Client: What is the starting design, and how does it sit? The target is a serine O-acetyltransferase from the Terrabacteria group, possibly just one domain, and the binder is a 93-residue minibinder.

Target: MSGKASIGEQCTIMHQVTIGVDELKNNKAPVIGNNVFIGAGAKIIGNITVGNNVVIGAGAIVTKSVPNGKTVVGINRIIEQSNG

Starting binder: SRSFSRRRSRRLRLPSKGKPSEKDIRATYRDADRFMDGAMSFSTFASLARSMAKSGSNVTIKDPSSSGSIKSYRIRRFKDKDGNIEFLVERLN

Here is the predicted structure of the unmutated complex.
């Protein structure tokens, strides 16, 4: 997993899509599976895995891994608050 | 000289083996951007350039225009005999 980056086959990427590394770590790139549709303006950021046959809705913010066959809309994040 | 419509494909060379610099990626993107009429963002191109995917893997890029037609391109990533990264970008319509 570490150091691996890829975009699978038969993906469709609309305009204004961002697929990028975490700027704090230049080698942290998303791994995107096969047959993924990425809607216009979506942002896929960080060391995450997008599974096969995934649909990413327009404008979606994807910062967490997505299982095979899922559809993502809106913001994909986990809010982690320090309690200590 | 002959008058032709637009080129159907463009081959782009990235002069780095496997881990290209941002400067080289940006220079190559300028040509890709011009050929694709801005359909693909720099960040998407940079991700493809940095990808460790198999040679020949392809991605379809689609850009709805203000006229309602959808411009479509296929971009495939290769390595030449010297290990440099190359792209073949094809217009699909």
């Amino acid at each position: 997993m570490s150091g691996k980056a890829s975009i699978g086959e038969q993906c469709t990427i609309m305009h204004q899509v961002t697929i990028g590394v975490d700027e704090l770590k230049n080698n942290k790139a998303p791994v995107i599976g096969n047959n993924v549709f990425i809607g216009a303006g979506a942002k896929i950021i960080g060391n995450i895995t997008v599974g096969n046959n995934v649909v990413i809705g327009a404008g979606a913010i994807v910062t967490k891994s997505v299982p095979n066959g899922k559809t993502v809309v809106g913001i994909n994040r986990i809010i982690e608050q320090s309690n200590g | 000289s002959r008058s032709f419509s637009r080129r159907r494909s463009r081959r782009l060379r990235l002069p780095s083996k496997g881990k290209p610099s941002e400067k080289d990626i940006r220079a190559t993107y300028r040509d890709a951007d011009r050929f694709m009429d801005g359909a693909m963002s720099f960040s998407t191109f940079a991700s493809l350039a940095r990808s460790m995917a198999k040679s020949g893997s392809n991605v379809t890029i689609k850009d709805p225009s203000s006229s309602g037609s959808i411009k479509s391109y296929r971009i495939r990533r290769f390595k030449d005999k010297d290990g440099n990264i190359e792209f073949l970008v094809e217009r699909l319509n």

Consultant: All structures and outcomes here are computed, not measured. The binder's second strand pairs with the target backbone from Gln10 to His15, and binder Pro64 rests against target Met14 and His15. Alongside, the binder's second helix covers target Ile7, Ile13 and Ile19, while binder serines hydrogen-bond to the target backbone.

Client: Were the binder to change serine 51 to aspartate, how would it fare?

Consultant: Likely worse than the reference, for now the starting design. Binder Ser51, in a loop, only grazes target Ala5, Ser6 and Ile7. A charge may be unwelcome there, but the mutant has no reliable pose, so that is a guess.

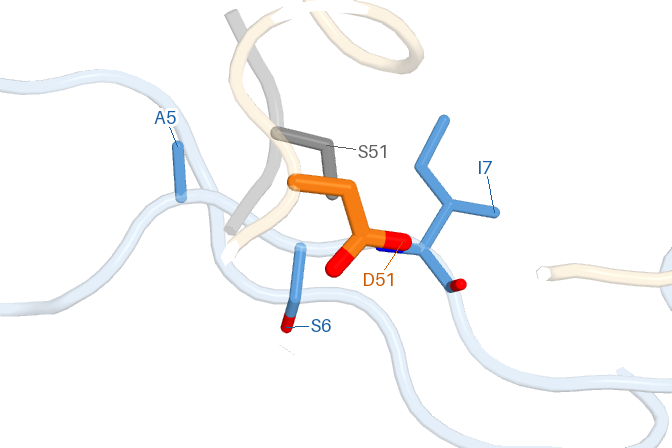
Serine 51 to aspartate near target Ala5, Ser6 and Ile7, with the old side chain gray, the new one orange and target residues blue. Throughout, dashed lines are the polar contacts of just the one model drawn; a bond that most other predictions lack is treated as absent in the text.

Client: With proline 64 to tyrosine, is binding tightened or loosened?

Consultant: Tightened, by the prediction, and this becomes the reference. Tyrosine keeps the proline's contacts with target Met14 and His15 and adds a hydrogen bond from its backbone to His15. Binder Ser65 now meets His15 too. The broad ring and a backbone freed from proline's constraint may both help.

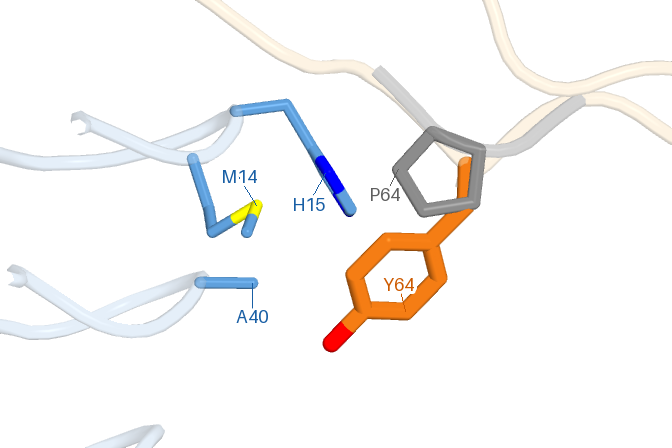
Proline 64 to tyrosine, with target Met14, His15 and Ala40.

Client: Would the threonine 60 to valine mutant bind better or worse?

Consultant: Far worse, it is predicted. Either residue pairs its backbone with target Cys11 and Ile13, so the contacts don't explain the drop. The two are nearly the same shape, which suggests the hydroxyl matters.

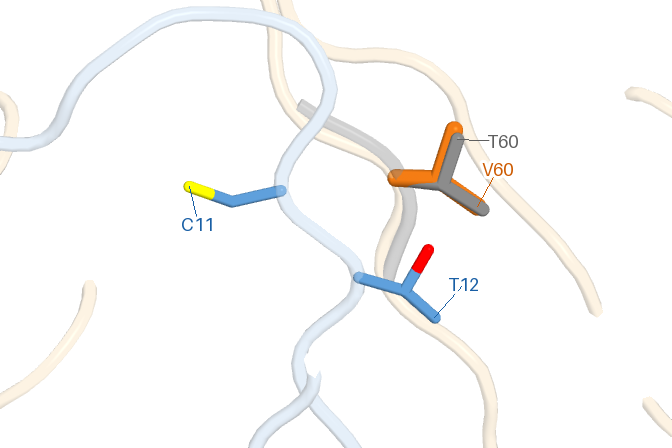
Threonine 60 to valine, with target Cys11 and Thr12.

Client: How would the binder fare with threonine 44 to valine?

Consultant: Likely better than the reference, so it is carried forward with Tyr64. On the helix, threonine touches target Ile13, whereas valine reaches Val17 and Ile19 as well. A methyl in place of the hydroxyl probably suits this greasy patch. Binder Ser47 and Ser51 also gain hydrogen bonds to target Ser6, while loosening their hold on Ile7.

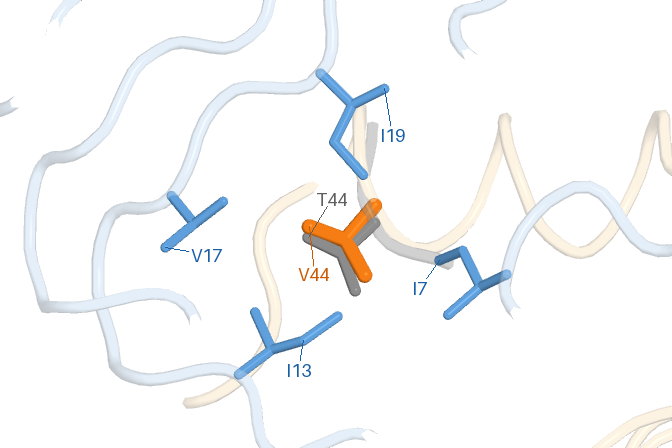
Threonine 44 to valine, with target Ile7, Ile13, Val17 and Ile19.

Client: Does asparagine 58 to glycine tighten or loosen binding?

Consultant: Seemingly neither, as modelled, so the reference stands. This strand position bonds to target Glu9 and Gln10 through its backbone, and glycine does the same. The side chain appears dispensable.

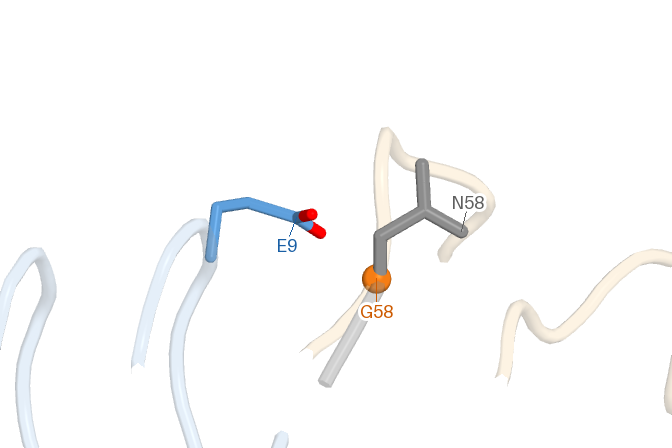
Asparagine 58 to glycine, with target Glu9.

Client: Would a mutant with leucine 48 to valine and isoleucine 61 to valine bind better or worse?

Consultant: Far worse, by the prediction. Binder Leu48 on the helix leans against target Ile7, and binder Ile61 on the strand against target Ile13. The shorter valines scarcely reach them. Lost hydrophobic contact is a plausible cause, though neither change can be singled out.

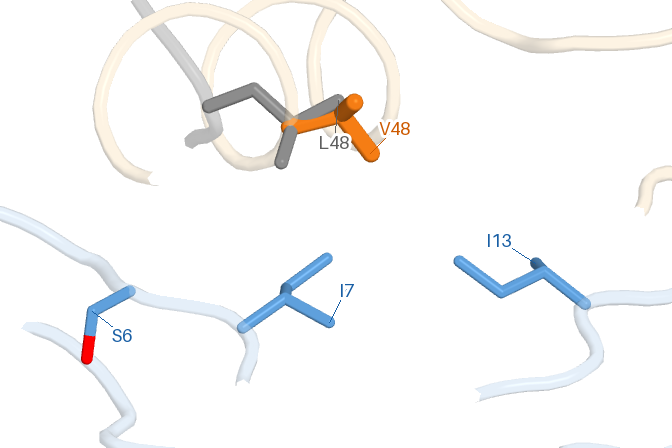
Leucine 48 to valine, with target Ser6, Ile7 and Ile13.

Client: Were it to carry asparagine 58 to histidine and aspartate 63 to valine, how would it fare?

Consultant: Likely worse than the reference. Binder His58 still pairs with target Gln10 but loses the backbone hydrogen bond to Glu9. Binder Val63 touches target His15, as the aspartate does. This mutant alone cannot say which change is responsible.

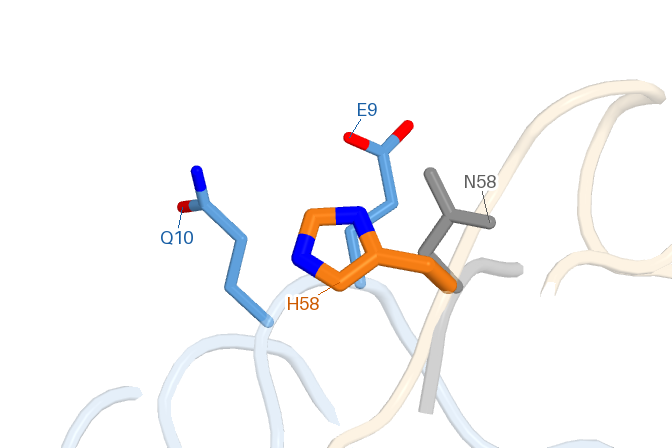
Asparagine 58 to histidine, with target Glu9 and Gln10.

Client: With serine 57 to methionine, is binding tightened or loosened?

Consultant: Greatly loosened, in the prediction. Binder Ser57, on the strand, hydrogen-bonds to the backbone of target Ile7 and Gly8 and nestles against Gly8 and Glu9. Methionine only brushes this loop. Exposed backbone probably favors a polar partner that methionine cannot provide.

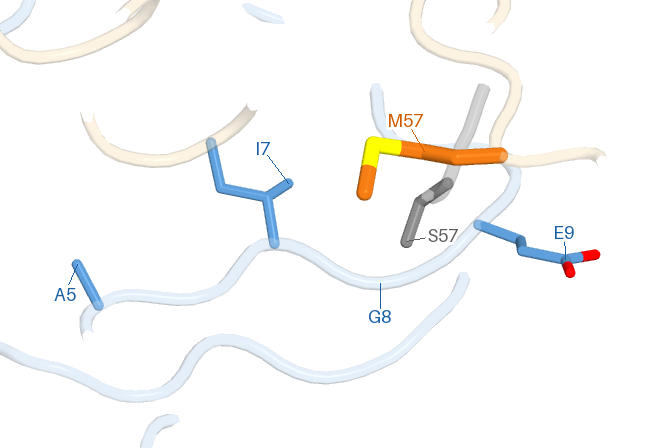
Serine 57 to methionine, with target Ala5, Ile7, Gly8 and Glu9.

Client: Would the isoleucine 61 to methionine mutant bind better or worse?

Consultant: Far worse is the expectation. Both side chains contact target Ile13, and the helix's hydrogen bonds to target Ser6 disappear, which gives no clear explanation. Isoleucine's stiff, branched shape may hold the strand and fill this space better than flexible methionine.

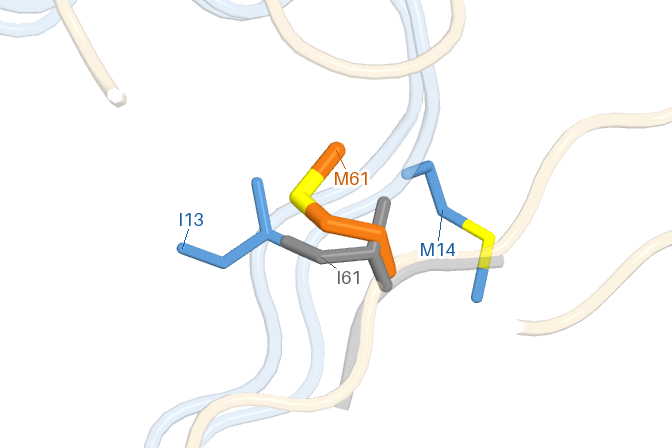
Isoleucine 61 to methionine, with target Ile13 and Met14.

Client: How would it fare with aspartate 63 to methionine?

Consultant: Likely on par with the reference, which stays. Either residue lies against target His15, so the negative charge seems unnecessary. The hydrogen bonds to target Ser6 vanish here too, making their loss a poor explanation for the earlier drops.

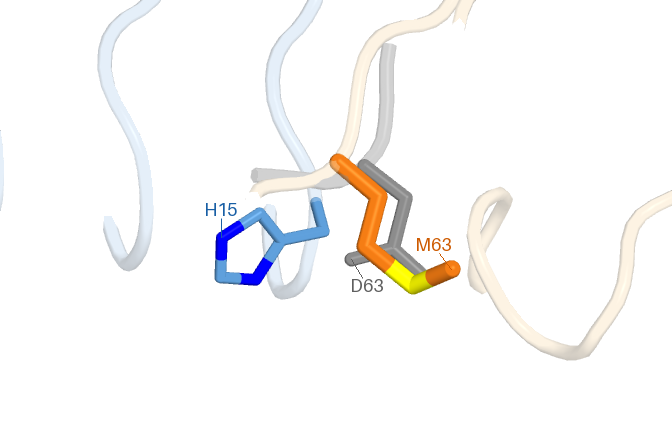
Aspartate 63 to methionine, with target His15.

Client: Does methionine 52 to tyrosine tighten or loosen binding?

Consultant: Neither, as far as the prediction shows, so it is not adopted. In this binder loop, methionine touches target Gly3, while tyrosine just skims Ser6. The position looks peripheral.

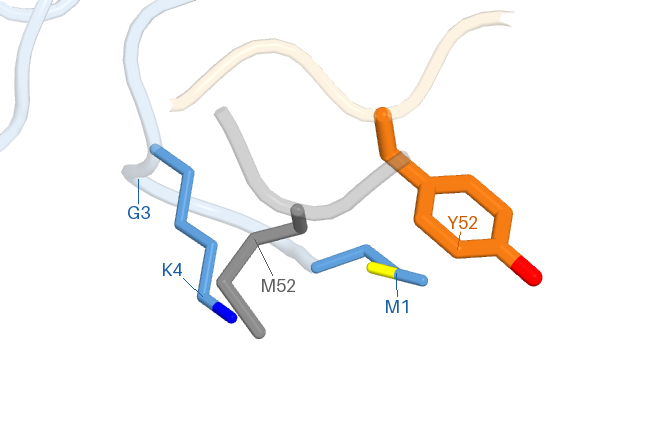
Methionine 52 to tyrosine, with target Met1, Gly3 and Lys4.

Client: Would a mutant with arginine 50 to serine and methionine 52 to tyrosine bind better or worse?

Consultant: Better, it is predicted, and both changes join the reference. Binder Arg50, on the helix, has no lasting target contact, whereas serine hydrogen-bonds to the backbone of target Ala5. Binder Tyr52 gives up the Gly3 contact and holds nothing steadily. Since tyrosine alone makes little difference, the serine probably supplies the gain, at least in this pairing, perhaps by letting the target loop come close.

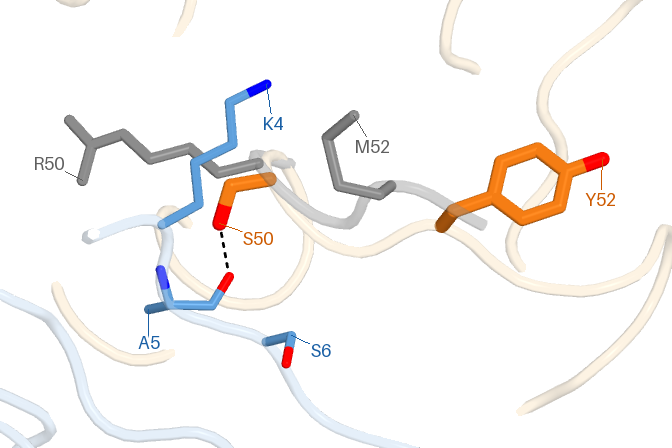
Arginine 50 to serine and methionine 52 to tyrosine, with the old binder laid onto the new pose beside target Lys4, Ala5 and Ser6.

Client: Were the binder to carry leucine 48 to tryptophan, how would it fare?

Consultant: Likely worse than the reference. Tryptophan still meets target Ile7, but binder Arg77 loses its hydrogen bond to that residue's backbone. The bulky ring may shift the loop. Taken with the earlier valine pair, this hints that leucine is about the size that fits.

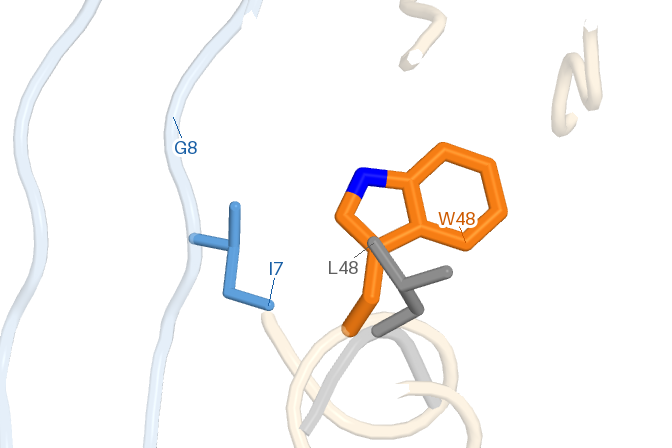
Leucine 48 to tryptophan, with target Ile7 and Gly8.

Client: With serine 57 to histidine, is binding tightened or loosened?

Consultant: Seemingly neither, as modelled, so serine stays. In the current reference, binder Ser57 simply touches target Glu9. Histidine adds contact with Gly8 and hydrogen bonds to the Ile7 and Gly8 backbone, but binder Arg77 loses its bond to Ile7, perhaps offsetting that. Compared with methionine, it suggests polarity matters more here than size.

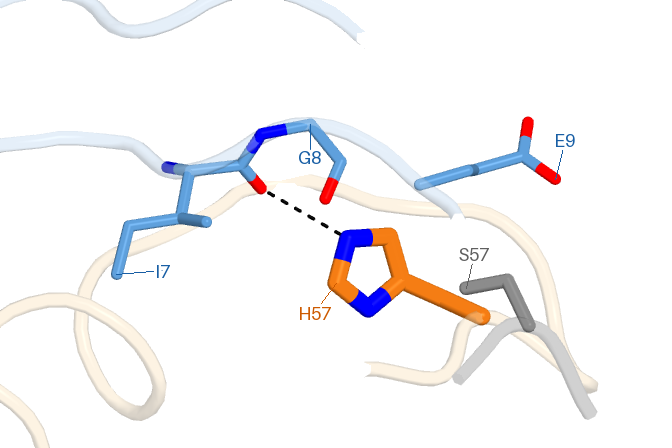
Serine 57 to histidine, with target Ile7, Gly8 and Glu9.

Client: Would aspartate 63 to valine, on its own, bind better or worse?

Consultant: Worse, by the prediction. Valine keeps the contact with target His15, but binder Ser65 slips off His15 and binder Ser47 off target Ile19. Since methionine is tolerated, branching next to the backbone is a likelier problem than lost charge. Valine may also account for the earlier result with His58.

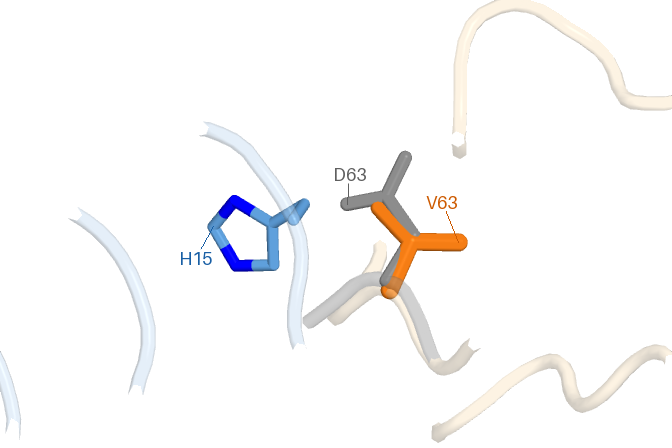
Aspartate 63 to valine, with target His15.

Client: How would it fare with serine 43 to isoleucine?

Consultant: Likely far worse than the reference. Binder Ser43, on the helix, touches target Ile19 and hydrogen-bonds to its backbone. Isoleucine keeps the touch but cannot make that bond, and binder Ser41 loses its bond to the target Val17 backbone. Despite hydrophobic neighbors, this spot seems to need a small hydroxyl.

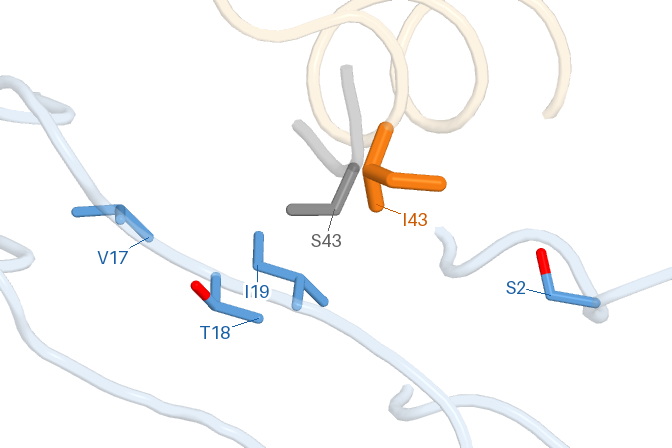
Serine 43 to isoleucine, with target Ser2, Val17, Thr18 and Ile19.

Client: Which design is best overall?

Consultant: The one carrying proline 64 to tyrosine, threonine 44 to valine, arginine 50 to serine and methionine 52 to tyrosine. It is predicted to bind far better than the start, with a confident interface.

Final binder: SRSFSRRRSRRLRLPSKGKPSEKDIRATYRDADRFMDGAMSFSVFASLASSYAKSGSNVTIKDYSSSGSIKSYRIRRFKDKDGNIEFLVERLN

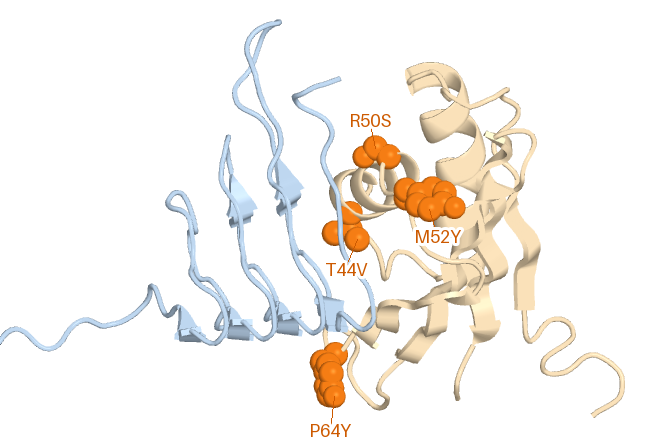
The whole final complex, with the target pale blue, the binder pale orange and side chains that differ from the start as orange spheres.

Client: So what does this target want from a binder?

Consultant: The predictions favor a strand paired with target Gln10 through His15, keeping binder Thr60 and followed by Tyr64 against target Met14 and His15. They favor closely fitted hydrophobic side chains, binder Val44, Leu48 and Ile61, over target Ile7, Ile13, Val17 and Ile19. Where the target exposes backbone, they favor polar partners: serine at binder positions 43 and 50, and serine or histidine at 57. Binder positions 52 and 58 look more forgiving. The changes to avoid are hydrophobic replacements at 43, 57 and 60, resizing or reshaping 48 and 61, valine at 63 and, less certainly, aspartate at 51.